Engineering a nanobody against mitochondrial aspartate aminotransferase

A surface that mixes charged side chains, exposed backbone and nonpolar patches poses a chemical problem: a binder must cover the nonpolar parts while replacing the hydrogen bonds that polar groups made with water. The helices and loops of this site on mitochondrial aspartate aminotransferase presented such a mixture to a nanobody.

Target sequence: MADRIISMRQSLVQLLAKEGSQRDWSHIVNQIGMFCFSGLTPEQVDRLTQDYSIYLTRDGRISIAGLSSSNVHHLAHAMHQVTK

Starting nanobody: QVQLVESGGGSAQPGGSLRLSCAVSGSIDSISVLGWFRQAPGKQRELVARIFTASGKANYADSVKGRFTISRDNGWNTVYLQSNSLKPEDSAVYYCNVEMPRPYSIGRADYWGQGTQVTVSS

Folding the sequences together gives this model.
Amino acid sequence: MADRIISMRQSLVQLLAKEGSQRDWSHIVNQIGMFCFSGLTPEQVDRLTQDYSIYLTRDGRISIAGLSSSNVHHLAHAMHQVTK
Amino acid sequence: QVQLVESGGGSAQPGGSLRLSCAVSGSIDSISVLGWFRQAPGKQRELVARIFTASGKANYADSVKGRFTISRDNGWNTVYLQSNSLKPEDSAVYYCNVEMPRPYSIGRADYWGQGTQVTVSS
């Protein structure tokens, strides 16, 4: 579980860069545990939910435990779209 | 895990008002969206109003805009639907709904209350 969580955090940051994001996403890999503070504004979180069907906790955390090869590209794309 | 209990339903005259309440308990910090849906006999369940926990912003079905207001207390322990200018067409069972992250996913899990009946006389 811990190795998969670290790998998913690293994959997410790499995919955000590949999408063309120039934001600093280092907080994603510097956090530990099953959740990640996204660093998104409330309006950007709303857009993830409304436009991309990505659901976060009330305080804007993303479940890293919920990431997989089947959804991490979708998450990275959506995060870039709402922050560009 | 959340539990939802609706109250405040009942009978009203056309043009009247009712205030529905939804007591929310459990994993409240995990909630992404709270809402009210309704289902009249023989019809599909339809969205009435919803509120996003991140921004506090609300959306409404066109059929209720300007008449219904969704709100909540500061702790998100209670969600309200103030239903003004009621019409016979508003008669339905009203359900409180919560959307939150599904375990081991970034998608949605839904939780529903038992429903409360609203009946507006014709």

Every structure and binding effect described here was predicted by computation, not measured. Residues are numbered sequentially along each chain, without an antibody numbering scheme.

All three binding loops initially met the target. In CDR1, D29 formed a salt bridge with target R58. In CDR2, F52 lay against target helix residues D46, T49 and Q50. In CDR3, E99, P101, I106 and R108 surrounded target Y55. Each step edited the template, meaning the best design so far.

1. The predicted effect of V33Y, T53Q and K57Y on binding, judged against the starting template, was a large reduction. Binder T53 had rested against target R58, while V33 grazed target T49 and Y55, and K57 grazed target E43 and D46. The variant could not be placed reliably, so crowding by the bulkier side chains was only a possible cause. The edits were discarded.

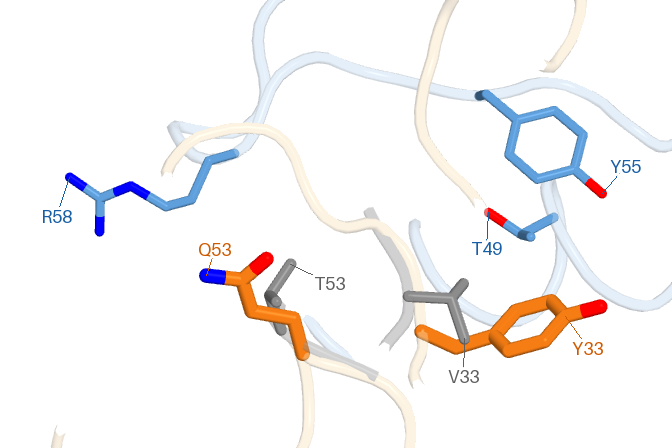
Binder edits V33Y and T53Q near target T49, Y55 and R58, with old side chains gray, new ones orange and target residues blue. The close-ups each come from a single predicted structure, whose polar contacts are dashed; the text counts only contacts that most of the models share.

2. The S30D, G107T and R108K variant outperformed the template in predicted binding. Binder K108 lay against target Y55 as arginine had, preserving the positive charge. T107 only brushed that ring, and D30 made no lasting contact. Elsewhere, binder Y104 reached target M34 and the S55 backbone bonded to target D46, although some contacts with target L56 and R58 disappeared. No edit could be credited alone, and all three entered the template.

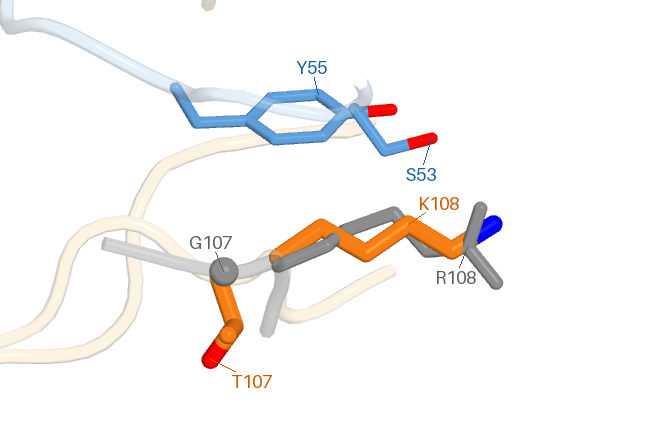
Binder edits R108K and G107T near target S53 and Y55.

3. For the N59L and K108M variant, the computed verdict was a greatly impaired binder. Binder position 59 still skimmed target Q50, and methionine still met target Y55, but the S55 backbone bond to target D46 was lost. Methionine offers much of lysine's length without its charge, which suggested that touching the ring was not enough. The template stood.

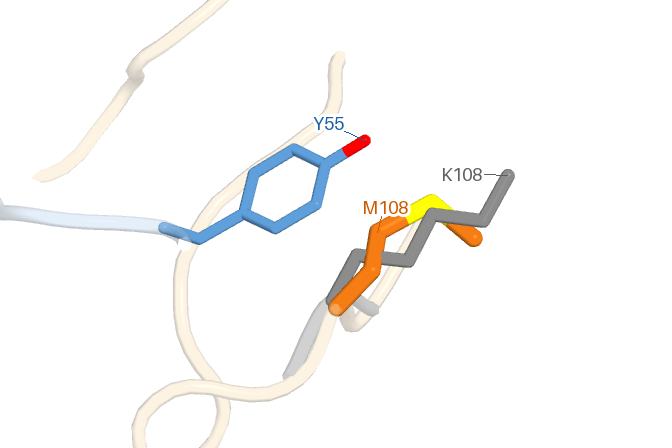
Binder edit K108M beside target Y55.

4. Here D29L and S105T kept predicted binding about steady. Leucine gave up the salt bridge to target R58, and binder position 105 stayed at the fringe of target S63 and G66. The hydrogen bond from binder S32 to the target L56 backbone also disappeared. The salt bridge seemed dispensable, as exposed ion pairs often are, but neither edit was kept.

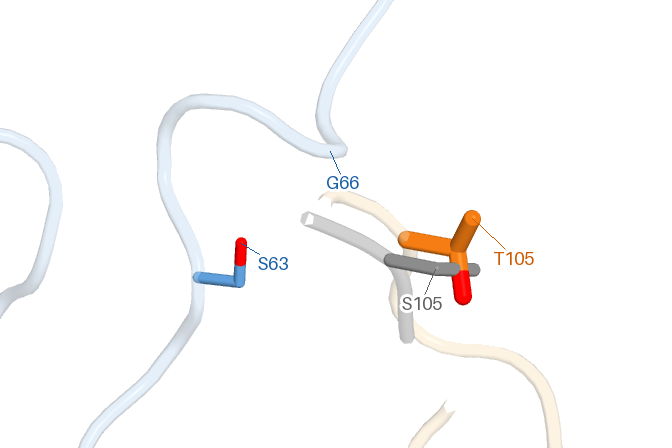
Binder edit S105T near target S63 and G66.

5. With P101Y and K108A, the binder showed a large predicted regression from the template. Both original CDR3 residues had leaned on target Y55, and no dependable arrangement emerged for the variant. Replacing a rigid proline while shortening the lysine may have disrupted the surface around that ring. Both edits were dropped.

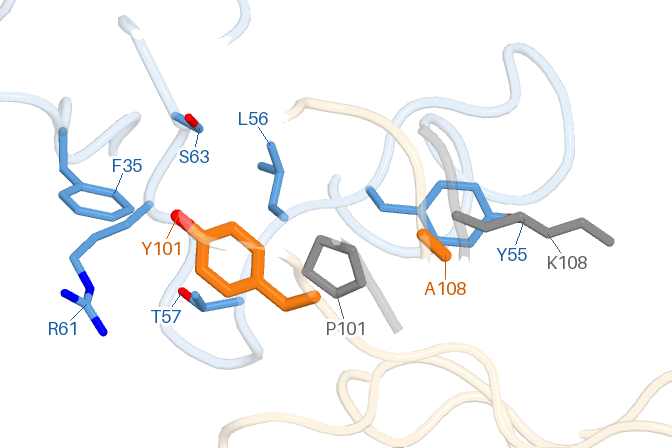
Binder edits P101Y and K108A with target F35, Y55, L56, T57, R61 and S63.

6. The modelled effect of S32K and K108V was a large reduction in binding, and the template was retained. Both positions still contacted target Y55, but the hydrogen bond from binder position 32 moved from the backbone of target L56 to that of T57. Binder T53 and A54 lost their respective contacts with target R58 and V45. Either a shifted fit or the missing charge at 108 could have contributed.

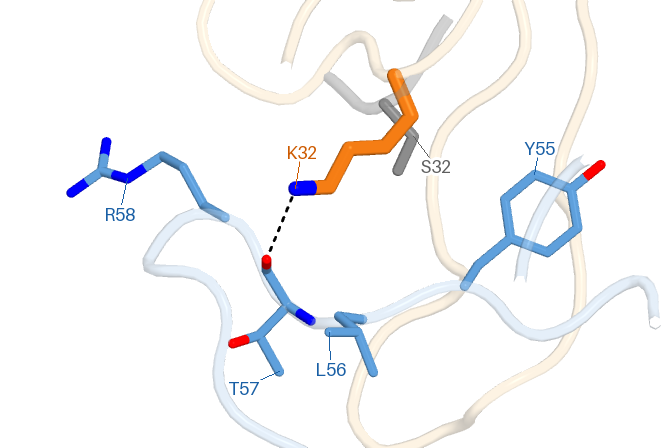
Binder edit S32K near target Y55, L56, T57 and R58.

7. The F52N and Y104S variant underperformed the template in predicted binding. Binder F52 had spanned target D46, T49 and Q50, whereas asparagine covered only D46. Serine at 104 gave up the tyrosine's contacts with target M34 and A65. New backbone bonds from CDR1 to target R58 apparently did not repay the lost aromatic surface, and the edits were set aside.

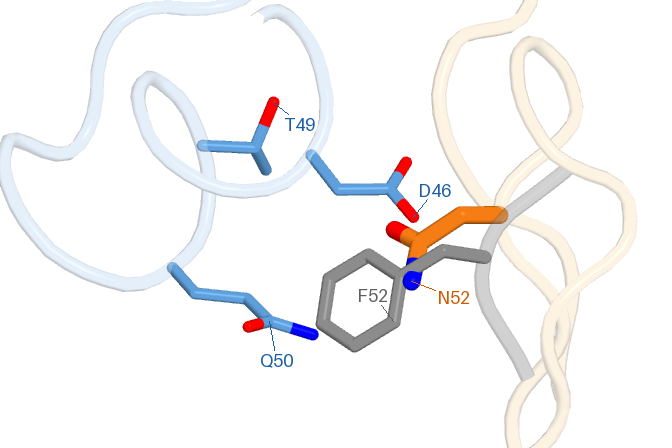
Binder edit F52N beside target D46, T49 and Q50.

8. For F52Y, N59H and K108V together, the predicted verdict was a severely impaired binder. In the template, F52 and, more lightly, N59 had met the target helix, while K108 lay against target Y55. The variant had no trustworthy placement, so its contacts could not explain the result. It shared the loss of K108 with earlier setbacks and was discarded.

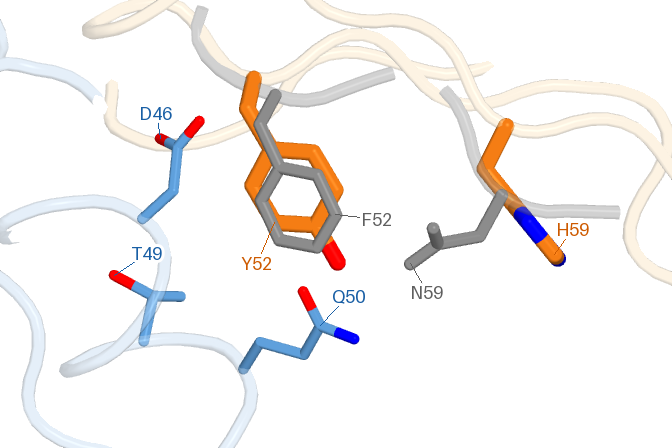
Binder edits F52Y and N59H near target D46, T49 and Q50.

9. Here S55Y, E99S and S105R left modelled binding roughly level, and the template stayed. The new tyrosine lay over target P42 and E43 but lacked serine's side-chain bond to target D46, which gained bonds from the backbones of binder A54 and G56. Shortening binder E99 removed its hydrogen bond to target Y55, and R105 remained peripheral. Gains in CDR2 may have offset losses in CDR3.

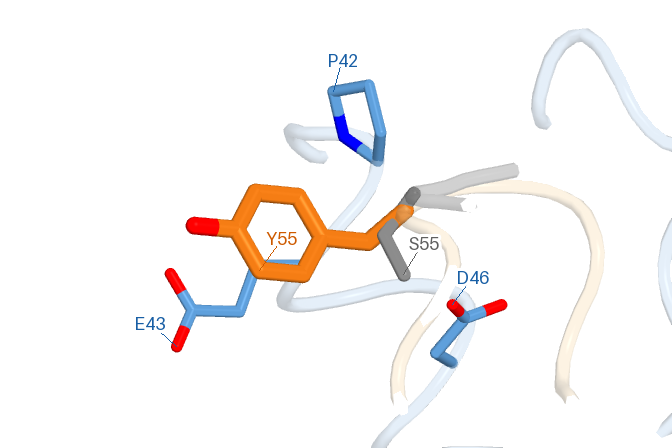
Binder edit S55Y near target P42, E43 and D46.

10. With K57R and A58L, the binder showed a predicted improvement on the template. Lysine had grazed target E43; arginine also reached target D46, R47 and Q50, though only lightly. Binder L58, like alanine, made no persistent contact. The backbones of binder A54 and D29 gained bonds to target D46 and R58 respectively, while S32 lost its bond to target L56. The benefit may have come from subtly repositioned loops. Both edits were carried forward.

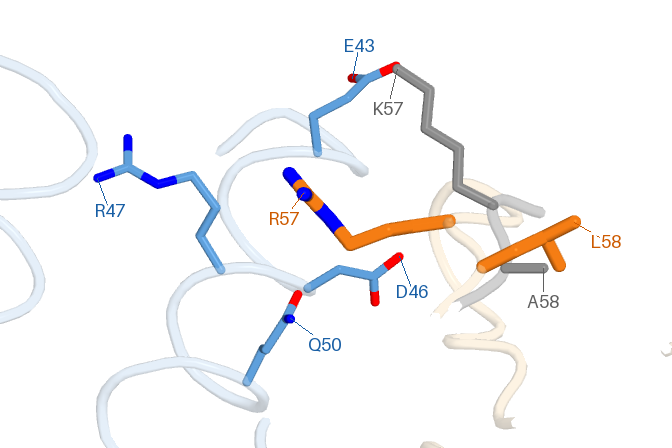
Binder edits K57R and A58L with target E43, D46, R47 and Q50.

11. The computed effect of F52M, S55E and E99G on binding, judged against the new template, was a large reduction. Methionine preserved the helix contacts of binder F52, but glycine abandoned target Y55. Glutamate replaced a hydrogen-bond donor to target D46 with a negative charge near target E43 and D46. Repulsion or a looser CDR3 could have outweighed new backbone bonds to that aspartate. None of the edits was kept.

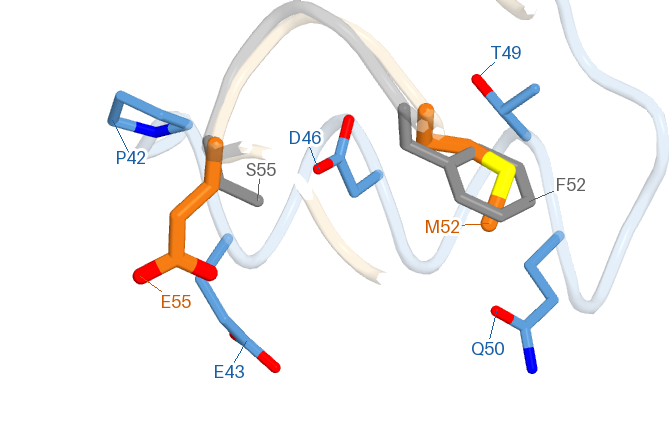
Binder edits S55E and F52M near target P42, E43, D46, T49 and Q50.

12. The F52L and N59L variant paralleled the template in predicted binding and did not replace it. Binder L52 retained target D46 and Q50 but lost T49, while L59 settled more closely against target Q50, perhaps compensating. Tolerance of N59L here pointed toward K108M as the liability in step 3, although the backgrounds differed.

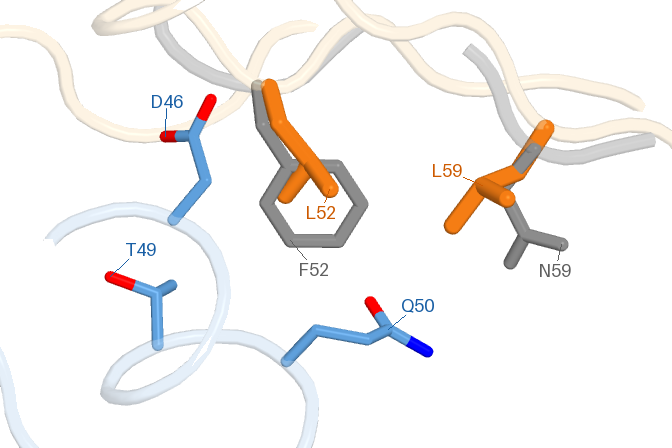
Binder edits F52L and N59L beside target D46, T49 and Q50.

13. For F52N and Y104E, the modelled verdict was a greatly impaired binder. Asparagine hydrogen-bonded to target D46 but no longer covered target T49 and Q50. Glutamate lost target M34 and merely skirted A65 and G66. As in step 7, polar groups seemed poor substitutes for the aromatic pair, even with binder D29 regaining its salt bridge. The template was unchanged.

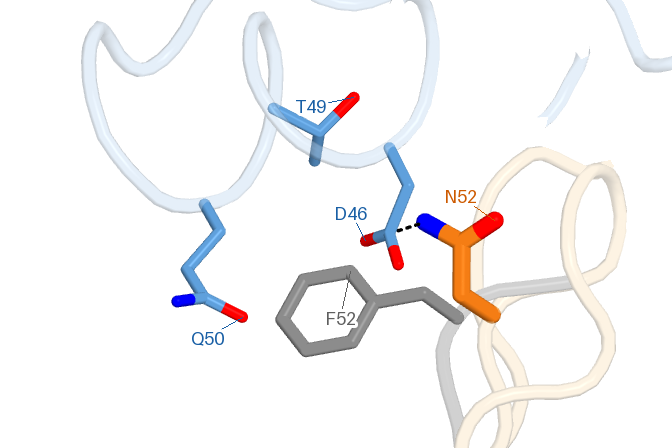
Binder edit F52N with target D46, T49 and Q50.

14. Here D30E, S32G and P101A lowered predicted binding and were not retained. Binder E30 and G32 had no stable target contact, whereas S32 had rested on target Y55. Alanine at 101 kept that ring and added target L56, but binder I106 lost target L67. Adding glycine and removing proline both free the backbone, so the loops may have become costlier to order.

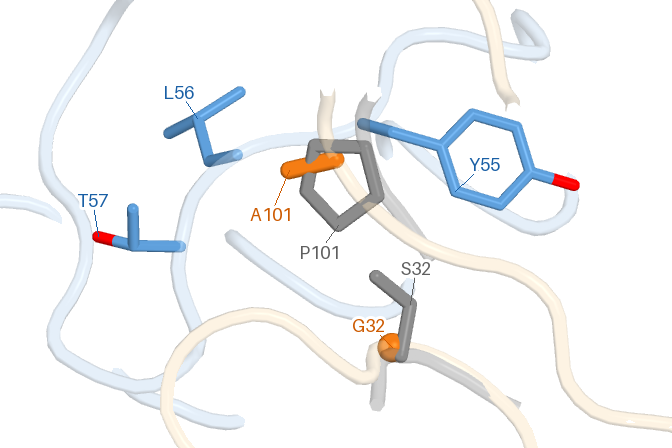
Binder edits P101A and S32G near target Y55, L56 and T57.

15. With D30N and S105R, predicted binding showed essentially no change from the template, which was kept. Binder D30 had only brushed target T57 and R58; asparagine lay against the former and bonded to the latter's backbone. Position 105 remained marginal, while binder Y104 added contacts with target F35 and G66. The added contacts brought no evident advantage.

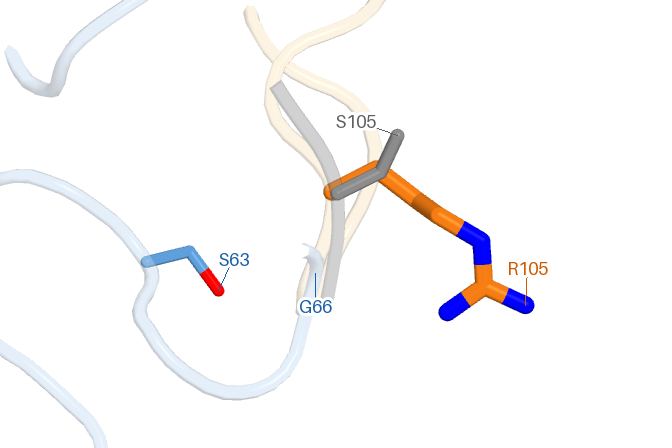
Binder edit S105R near target S63 and G66.

16. The expected effect of I28T, F52R and I106M on binding was a large reduction. Binder T28 gained a backbone bond to target R58, R52 lost target T49, and M106 exchanged target N71 for L75. The backbones of binder A54 and S55 released target D46. Arginine may have unsettled CDR2 despite complementing that aspartate's charge, but its role was not isolated. The edits were discarded.

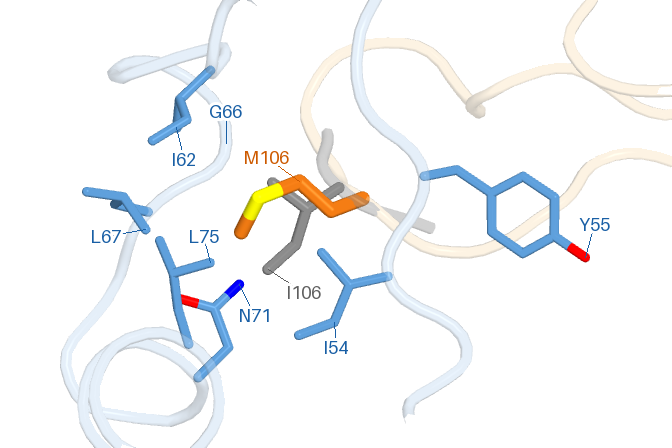
Binder edit I106M among target I54, Y55, I62, G66, L67, N71 and L75.

17. The F52L, Y104G and I106F variant fell below the template in modelled binding and was dropped. Leucine kept the helix contacts, and phenylalanine at 106 added target L56, I62, G66 and L75 to isoleucine's partners. Glycine at 104, however, lost target M34 and A65. Since F52L had been tolerated in step 12, the missing tyrosine or crowding at 106 seemed likelier causes.

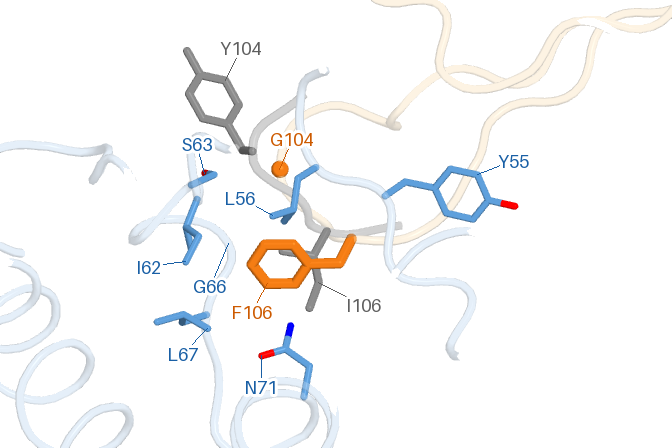
Binder edits I106F and Y104G with target Y55, L56, I62, S63, G66, L67 and N71.

18. For A54T, P101S and K108V, the computed verdict was a much poorer binder. Binder A54 had fitted against target P42 and V45, where a branched threonine might have lacked room. The other edits altered two partners of target Y55. Without a credible bound structure, these explanations could not be separated, and the template remained.

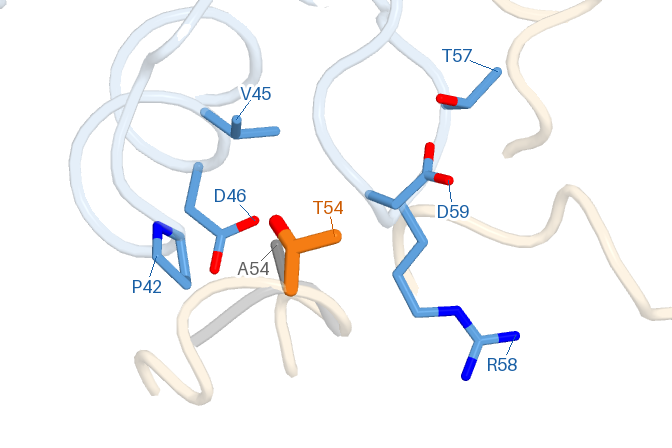
Binder edit A54T, laid onto the template's pose, with target P42, V45, D46, T57, R58 and D59.

19. Here I31V, F52M and Y104S lowered predicted binding and were not adopted. Binder position 31 still only grazed target R58, methionine lost target Q50, and serine lost target M34 while scarcely reaching A65. A new backbone bond from binder P103 to target S63 apparently could not make up for the reduced packing.

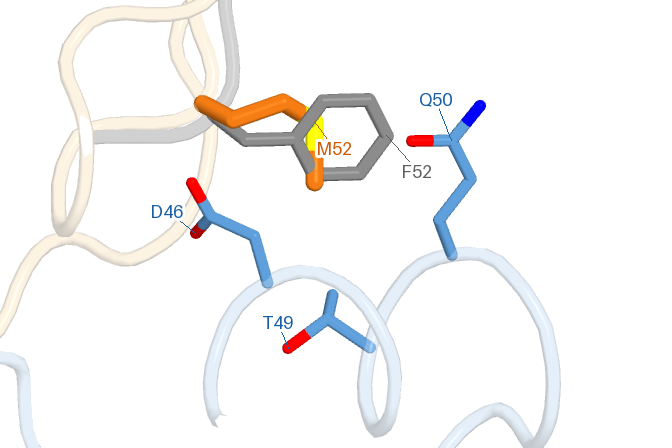
Binder edit F52M beside target D46, T49 and Q50.

The best design was the template from step 10, carrying S30D, K57R, A58L, G107T and R108K. It was predicted to bind far better than the starting nanobody, with moderate confidence in the modelled interface.

Final nanobody: QVQLVESGGGSAQPGGSLRLSCAVSGSIDDISVLGWFRQAPGKQRELVARIFTASGRLNYADSVKGRFTISRDNGWNTVYLQSNSLKPEDSAVYYCNVEMPRPYSITKADYWGQGTQVTVSS

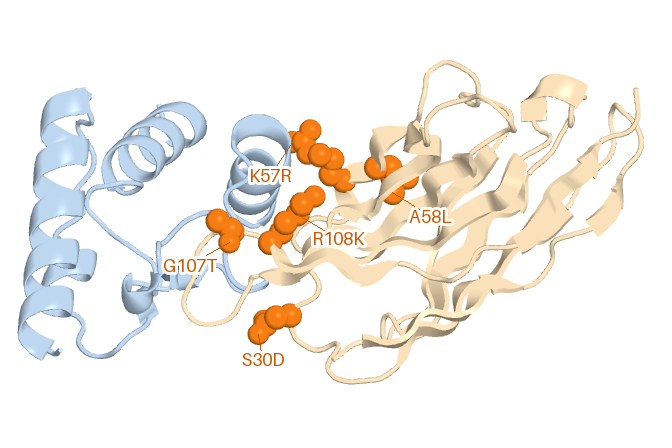
The whole final complex, with the target pale blue, the binder pale orange and side chains that differ from the start as orange spheres.

Because edits always came in groups, the preferences of single positions remained inferences. Around target Y55, the predictions favored a small S32, a rigid P101 and a positively charged residue at binder position 108, with lysine in the best design. Nearby, they favored aromatic binder Y104 against target M34 and A65, although it was never changed without F52. Binder I106 supplied nonpolar contact with target I54, L67 and N71 and a backbone bond to target Y55; neither variant with methionine or phenylalanine there matched it.

Along the target helix, the predictions favored a hydrophobic residue at binder position 52, either phenylalanine or leucine accompanied by L59. They also favored a small A54 and an uncharged residue at binder position 55, with the CDR2 backbone bonding to target D46 and the R57 and L58 pair alongside. Binder positions 29 and 105 appeared more permissive. The changes to avoid, by these predictions, were removing the charge at 108, replacing P101, exchanging the aromatics at 52 and 104 for polar or very small residues, and placing an acid beside target E43 and D46.